A Minibinder Against a Ribonuclease Z Domain Protein

The target was a ribonuclease Z domain protein from Porphyromonas. Its site comprised several strands with neighbouring loops and helices, and offered hydrophobic, polar and charged groups to a 92-residue minibinder. Every structure and binding outcome described here was computed, not measured.

Target sequence: MIERHIDRASCDFYQVPRSYYVALREGADFTTEEGQVIPNHRLTRQGRKARSYAYCSDTAYAPSLVPLIQGVDLLYHEATFSRERSERAKVTAHSTAEQAALIAQASGVGRLLIGHYSARYLDATPLLREAQEVFPETLASDEGMIIDL

Starting binder: MEKLVYLLILVRFDGDKIEIKVAFSTEDSDEPETFSFVIDDDDFPFSLDFKSRKKSKPNSFFRLKVENDPKGERKVSAEIELNGKIYFITLR

A model of the two together, with the target as the first chain:
Amino acid sequence: MIERHIDRASCDFYQVPRSYYVALREGADFTTEEGQVIPNHRLTRQGRKARSYAYCSDTAYAPSLVPLIQGVDLLYHEATFSRERSERAKVTAHSTAEQAALIAQASGVGRLLIGHYSARYLDATPLLREAQEVFPETLASDEGMIIDL
Amino acid sequence: MEKLVYLLILVRFDGDKIEIKVAFSTEDSDEPETFSFVIDDDDFPFSLDFKSRKKSKPNSFFRLKVENDPKGERKVSAEIELNGKIYFITLR
Repeated sequence: MIERHIDRASCDFYQVPRSYYVALREGADFTTEEGQVIPNHRLTRQGRKARSYAYCSDTAYAPSLVPLIQGVDLLYHEATFSRERSERAKVTAHSTAEQAALIAQASGVGRLLIGHYSARYLDATPLLREAQEVFPETLASDEGMIIDL
Repeated sequence: MEKLVYLLILVRFDGDKIEIKVAFSTEDSDEPETFSFVIDDDDFPFSLDFKSRKKSKPNSFFRLKVENDPKGERKVSAEIELNGKIYFITLR
């Protein structure tokens, strides 16, 4: 559900007193001293929907995370190794791309962003494909990447 | 210094507020430690720094920055330094 938020620039322009802002949030129109009716939608805007982001790094495969991140919109999770190196991931307290995707799947997140790739990999493509086999809504991170929620 | 099993930073944007929860677990503890913060729009701009507790990674950190962009909309960015590498995530 999206709530109305005050558009301060518009309210300043029409000289809406701040004492009236509660009425605006409740959907009221504003009438100026000259009798002009300013419709509510010119003085408010649609609020941003609730959004959530979880960052998991320095983590081995840890299913105990699942209840903590249930339903977040974007999960960042390290994916240091491919699944063929799951023993190395365990010994070094890191995760495979498959394990990151298993966490995302069990948590019902919107999207998974993987990163923290081992230098042994030329690029993220094999790790991304591995994660996508489990959780199709997976993106591979890169330095300077921008993700809109 | 205890070895981390995981570090979790959860950020929730709800209306005019940003809720931040930090949780971590170590090899010597069955219960995670947690912290919670609530930040209102009136506290912008701000940044929060979280540093690694591992002695082998003294310069690792997570930084959350919240600022308004030129259009007056809230911009949230995360700068993550782990093991000498820097990662950026911008949330809009």

All swaps were made in the binder. Each trial was built on and compared with the best design so far, the incumbent.

1. The first trial changed glycine 15 to isoleucine, lysine 54 to phenylalanine, phenylalanine 88 to isoleucine and isoleucine 89 to leucine. Ile89 had rested on target Tyr53 and Leu113; the others only grazed the target. The swaps seemed to leave predicted affinity intact, and were not kept. Leu89 met target Tyr53, Leu74 and Ile147, apparently trading one hydrophobic fit for another, while Ile88 paired its backbone with target Met145.

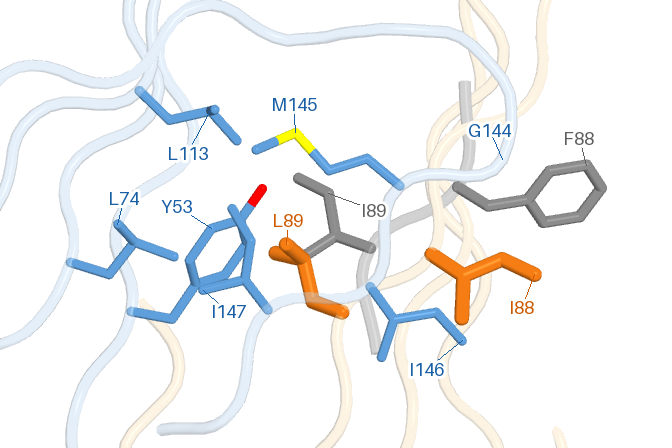
Isoleucine 89 to leucine and phenylalanine 88 to isoleucine near target Tyr53, Leu74 and Met145, with old side chains gray, new ones orange and target residues blue. Each close-up shows one of several predicted models, with close polar atoms joined by dashes; the description keeps to bonds found in a majority of the models.

2. Next came valine 5 to threonine, lysine 85 to phenylalanine, tyrosine 87 to methionine and leucine 91 to glutamine. Val5 had bonded through its backbone to target Ala60, Leu91 lay against target Tyr53 and Leu149, and the others lacked steady contacts. For this variant, computed binding strength persisted, and the incumbent stayed. Phe85 reached target Glu143 and Met87 reached target Leu113, Ser141 and Met145, perhaps offsetting the loss of the old contacts at 5 and 91.

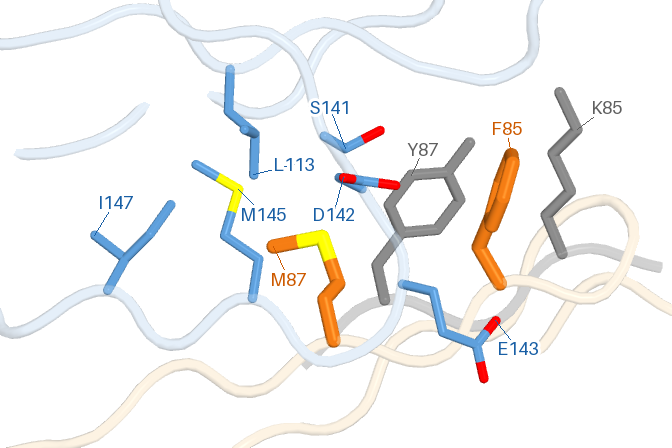
Tyrosine 87 to methionine and lysine 85 to phenylalanine near target Leu113, Glu143 and Met145, with the old binder overlaid on the new pose.

3. This trial combined leucine 8 to tryptophan, isoleucine 9 to tryptophan, aspartate 16 to threonine and leucine 91 to isoleucine. On the target, Leu8 had touched Leu65, Leu68 and Ile69; Ile9, Tyr55; Asp16, His5; and Leu91, Tyr53 and Leu149. The effect was a sharp drop in predicted affinity, and the set was discarded. No reliable pose emerged. Adjacent tryptophans may have overcrowded the binder's first strand.

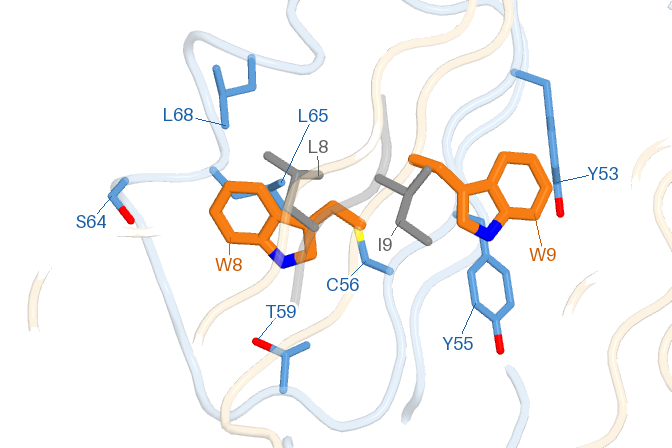
Leucine 8 to tryptophan and isoleucine 9 to tryptophan near target Tyr55, Leu65 and Leu68.

4. The swaps were aspartate 16 to glutamate, lysine 57 to methionine, phenylalanine 88 to leucine and arginine 92 to glutamate. On the target, Asp16 had bonded to His5, Lys57 formed a salt bridge with Asp58, Phe88 brushed Gly144 and Met145, and Arg92 engaged Arg51, Asp148 and Leu149. The set was likely a wash in the model, and was dropped. Only Glu16 kept a steady contact, though a new salt bridge from binder Asp42 to target Arg18 may have compensated.

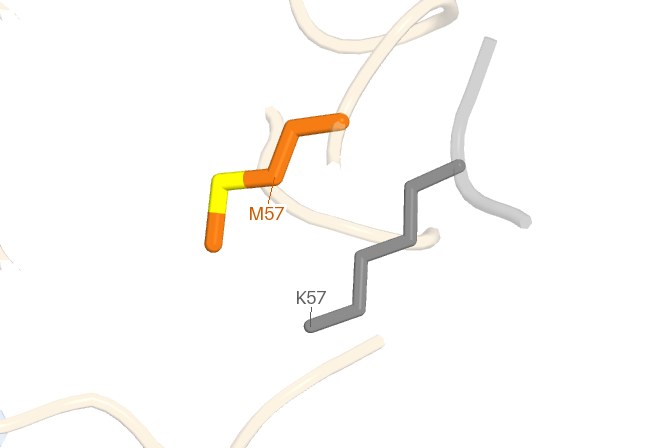
Lysine 57 to methionine, with the old binder overlaid on the new pose and no target residue close enough to draw.

5. A lone swap, alanine 78 to asparagine, altered a strand position with no steady target contact. Seemingly, the variant's predicted affinity was higher than the incumbent's, and it took over. Asn78 lay against target Tyr53 and hydrogen-bonded to it, while binder Lys54 engaged target Asp58. The amide probably suited a tyrosine, which offers both a ring and a hydroxyl, better than a short methyl group had.

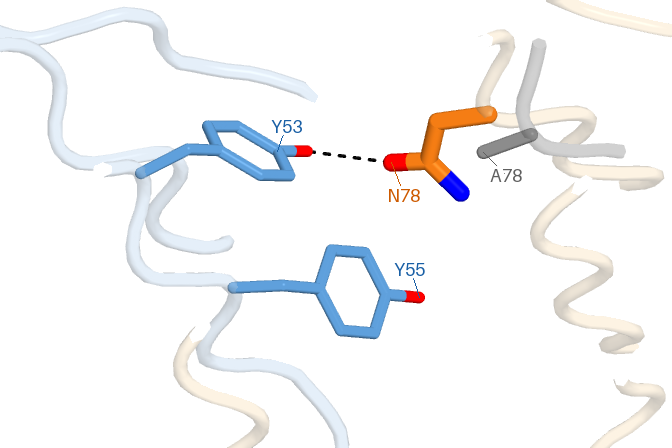
Alanine 78 to asparagine beside target Tyr53 and Tyr55.

6. This trial made valine 11 to leucine, phenylalanine 13 to lysine, serine 52 to histidine and lysine 71 to tryptophan. On the target, Val11 had paired with Tyr53, Phe13 lay on Arg51 and Leu149, Ser52 bonded to Asp58, and Lys71 grazed Arg8. With these swaps in place, modelled affinity fell, so the incumbent stood. The pose shifted and His52 made no bond. Lys13 brought positive charge next to target Arg51, a plausible source of repulsion.

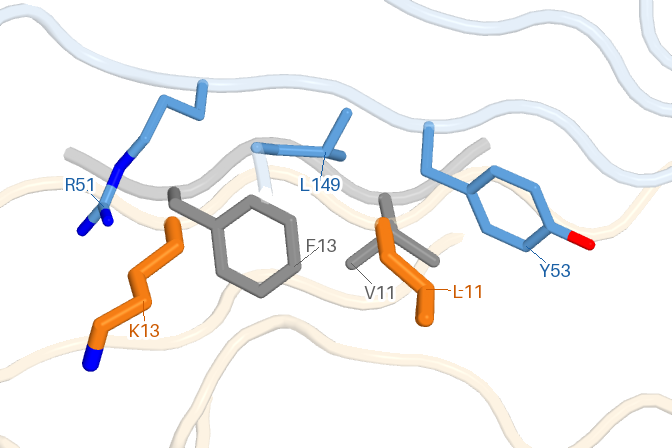
Phenylalanine 13 to lysine and valine 11 to leucine near target Arg51, Tyr53 and Leu149.

7. Leucine 7 to methionine accompanied aspartate 16 to serine, arginine 53 to lysine and lysine 54 to alanine. On the target, Leu7 had paired with Ser57, Asp16 now bridged to Arg25, Arg53 skimmed Asp58, and Lys54 bonded to the backbone of Asp58 and Ala93. The swaps seemed to diminish predicted affinity and were set aside. Met7 kept its pairing, but the pose moved, possibly because the shortened side chains at 16 and 54 lost their polar partners.

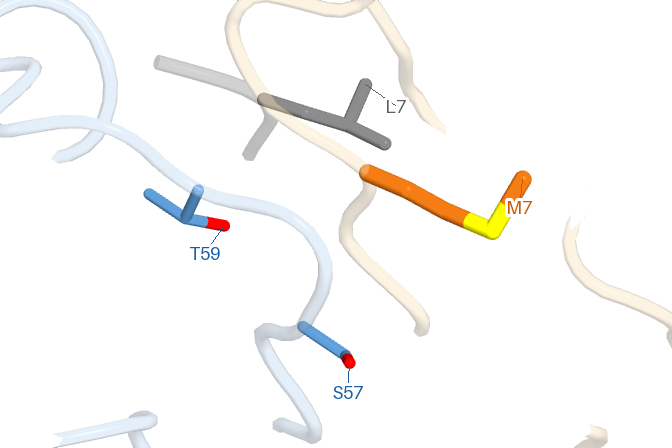
Leucine 7 to methionine beside target Ser57 and Thr59.

8. The next set was aspartate 16 to asparagine, phenylalanine 62 to tyrosine, arginine 74 to tyrosine and leucine 82 to phenylalanine. On the target, Asp16 had met Arg25, Phe62 touched Tyr55, and Leu82 touched His116; Arg74 had no steady partner. For this variant, computed binding strength shrank, and the incumbent remained. The pose shifted, and none of the new rings settled on the target. Neutral Asn16 could not preserve the salt bridge, which may have contributed.

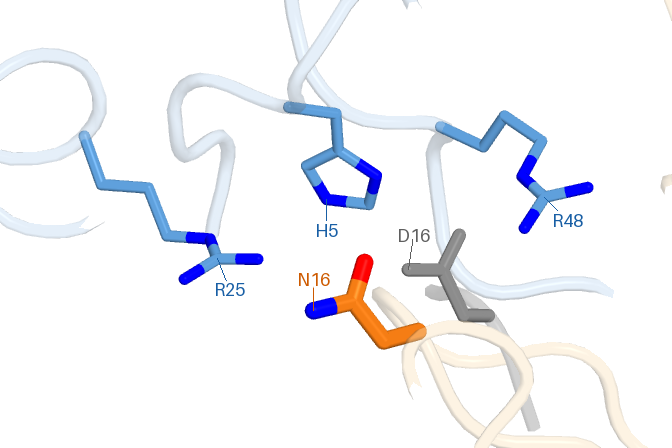
Aspartate 16 to asparagine near target His5, Arg25 and Arg48.

9. Leucine 4 to histidine was tried with leucine 8 to asparagine, aspartate 41 to leucine and glutamate 73 to glutamine. Leu8 had nestled among target Leu65, Leu68 and Ile69, and Asp41 bridged to target Arg25; the others contacted little or nothing. Together the swaps lowered predicted affinity greatly, and none was retained. The model found no dependable pose. A polar amide facing that hydrophobic patch was a likely culprit, though not an isolated one.

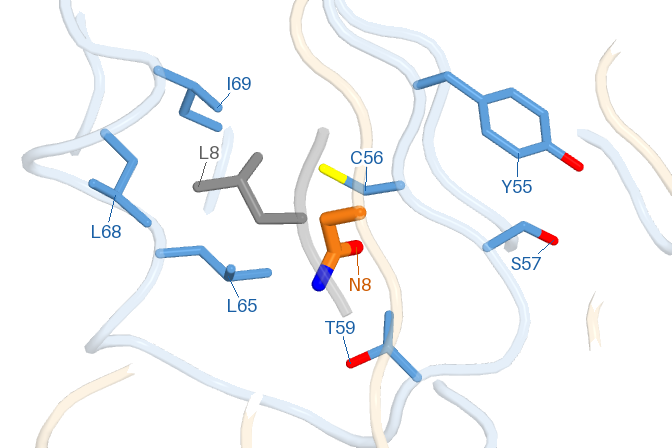
Leucine 8 to asparagine near target Leu65, Leu68 and Ile69.

10. Isoleucine 9 to phenylalanine was paired with asparagine 68 to histidine. Ile9 had met target Tyr55 through backbone and side chain, whereas Asn68 had no steady contact. The pair was likely an improvement in the model, and the variant became the incumbent. Phe9 kept the same contacts and His68 gained none, leaving the cause unclear. Elsewhere, binder Asp41 bridged to target Arg8 and binder Thr90 met target Ile146.

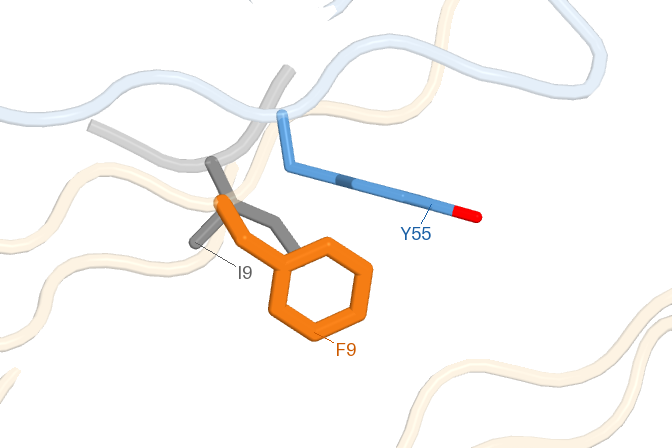
Isoleucine 9 to phenylalanine beside target Tyr55.

11. This trial changed leucine 7 to glutamine, phenylalanine 9 to valine, isoleucine 86 to valine and phenylalanine 88 to valine. On the target, Leu7 had skimmed Tyr55 through Thr59, Phe9 paired with Tyr55, Ile86 grazed Glu143, and Phe88 paired with Met145. The variant's predicted affinity appeared higher than the incumbent's, and all four swaps were carried forward. Gln7 bonded to target Ser57 and Thr59, a polar loop that probably suited it. Val9 held target Tyr55, so no ring seemed necessary there, and Val88 paired with target Gly144.

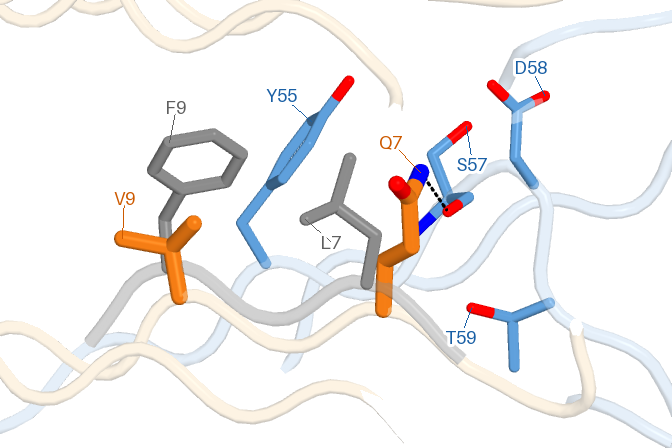
Leucine 7 to glutamine and phenylalanine 9 to valine near target Tyr55, Ser57, Asp58 and Thr59.

12. Serine 60 to threonine altered a loop residue that had hydrogen-bonded to target Ser57 and Asp58. With threonine in place, modelled affinity held, and the incumbent was retained. Thr60 made no steady contact, suggesting that those bonds contributed little.

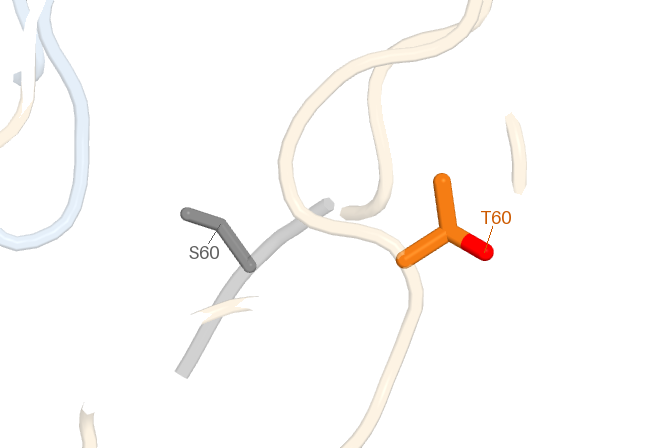
Serine 60 to threonine, with the old binder overlaid on the new pose and no target residue near enough to draw.

13. Arginine 92 to tryptophan replaced the binder's terminal residue. By now it formed a salt bridge with target Asp148, lay on target Ile146, and bonded through its backbone to target Arg48, Ile147 and Leu149. The swap seemed to diminish predicted affinity severely and was rejected. Trp92 merely brushed target Asp148, and the pose shifted. Glutamate had been tolerated in trial 4, before this network matured, so the cost probably reflected the ring's bulk or a newer dependence on arginine.

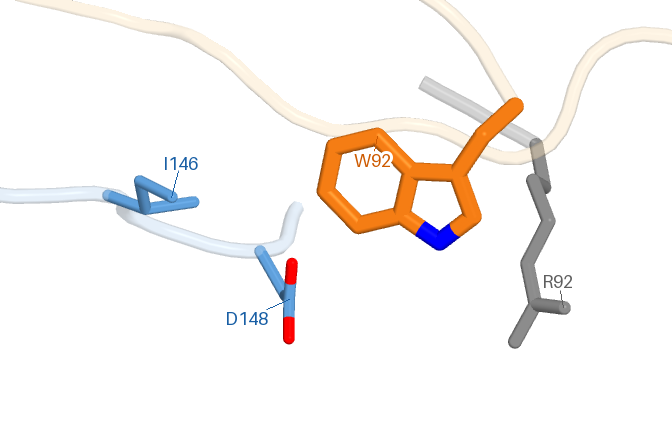
Arginine 92 to tryptophan near target Ile146 and Asp148, with the old binder overlaid on the new pose.

14. Valine 9 to glutamate came with valine 11 to leucine, phenylalanine 13 to histidine and asparagine 78 to valine. The first three positions had paired with target Tyr55, Tyr53 and Arg51, respectively, and Asn78 bonded to target Tyr53. For this variant, computed binding strength shrank drastically, and the incumbent stayed. No trustworthy pose resulted. Burying a carboxylate against target Tyr55 and removing the amide at 78 could both have hurt.

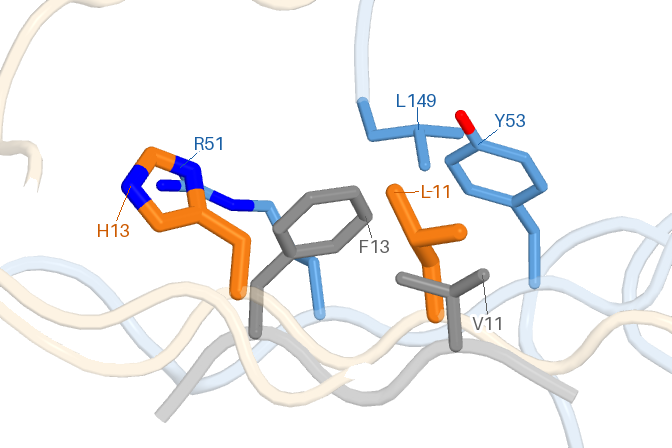
Phenylalanine 13 to histidine and valine 11 to leucine near target Arg51, Tyr53 and Leu149.

15. The swaps were aspartate 42 to serine, histidine 68 to glutamate, leucine 82 to histidine and isoleucine 89 to valine. On the target, Asp42 had bridged to Arg18, Leu82 touched His116 and Tyr117, and Ile89 touched Leu113, Met145 and Ile147; His68 had no steady partner. Their joint effect was to raise predicted affinity, making a new incumbent. Glu68 formed a salt bridge with target Arg8, and His82 added a hydrogen bond to the backbone of target His116. These gains presumably outweighed the lost bridge at 42 and Val89's shorter reach.

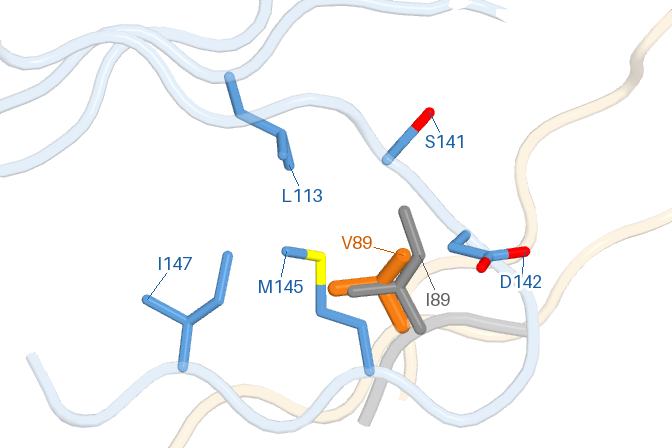
Isoleucine 89 to valine near target Leu113, Met145 and Ile147.

16. Valine 11 to isoleucine was combined with phenylalanine 62 to glutamine, glutamate 68 to arginine and valine 89 to alanine. On the target, the old residues had met Tyr53, Tyr55, Arg8, and Met145 with Ile147, respectively. The set was likely a major setback in the model, and was not adopted. Ile11 and Gln62 kept their partners, but Arg68 lost the salt bridge and Ala89 scarcely reached target Met145. Charge reversal and lost hydrophobic contact were the probable causes.

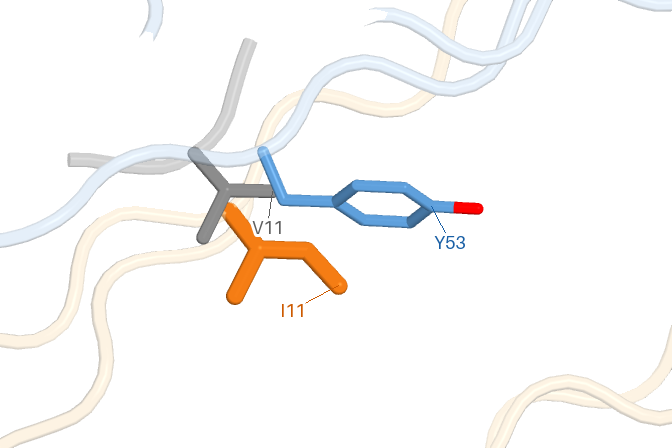
Valine 11 to isoleucine beside target Tyr53.

The best design was that of trial 15, which also carried the surviving swaps of trials 5 and 11. It was predicted to bind far better than the start, with a confidently modelled interface.

Final binder: MEKLVYQLVLVRFDGDKIEIKVAFSTEDSDEPETFSFVIDDSDFPFSLDFKSRKKSKPNSFFRLKVEEDPKGERKVSNEIEHNGKVYVVTLR

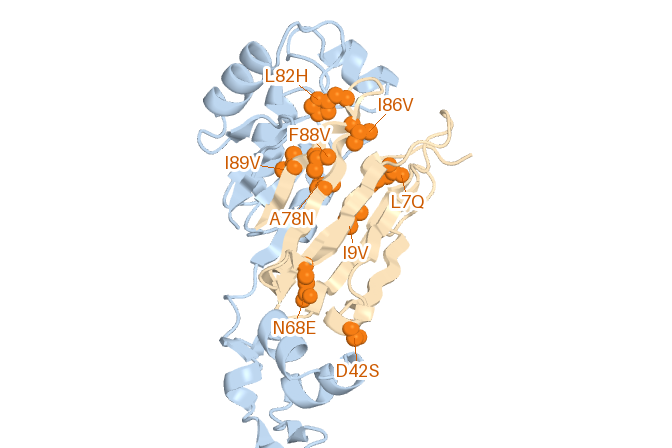
The final complex, with the target pale blue, the binder pale orange and side chains that differ from the start as orange spheres.

The predictions favored a binder that paired backbones with two target segments: binder positions 9, 11 and 13 with target Tyr55, Tyr53 and Arg51, and binder positions 88, 90 and 92 with target Gly144 through Leu149. Hydrophobic side chains supported this frame, with leucine at 8 facing target Leu65, Leu68 and Ile69, valine at 9 and 11, phenylalanine at 13 and 62, and an aliphatic residue larger than alanine at 89. They also favored hydrogen-bonding groups at 7, 78 and 82, acids at 16, 41 and 68 facing target Arg25 and Arg8, and arginine at 92 facing target Asp148.

Single swaps supported only asparagine at 78, the avoidance of tryptophan at 92 and some freedom at 60. With the weaker evidence of grouped swaps, the predictions also argued against very bulky or polar residues at 8 and 9, and against positive charge at 13 or 68, where the target presented arginines.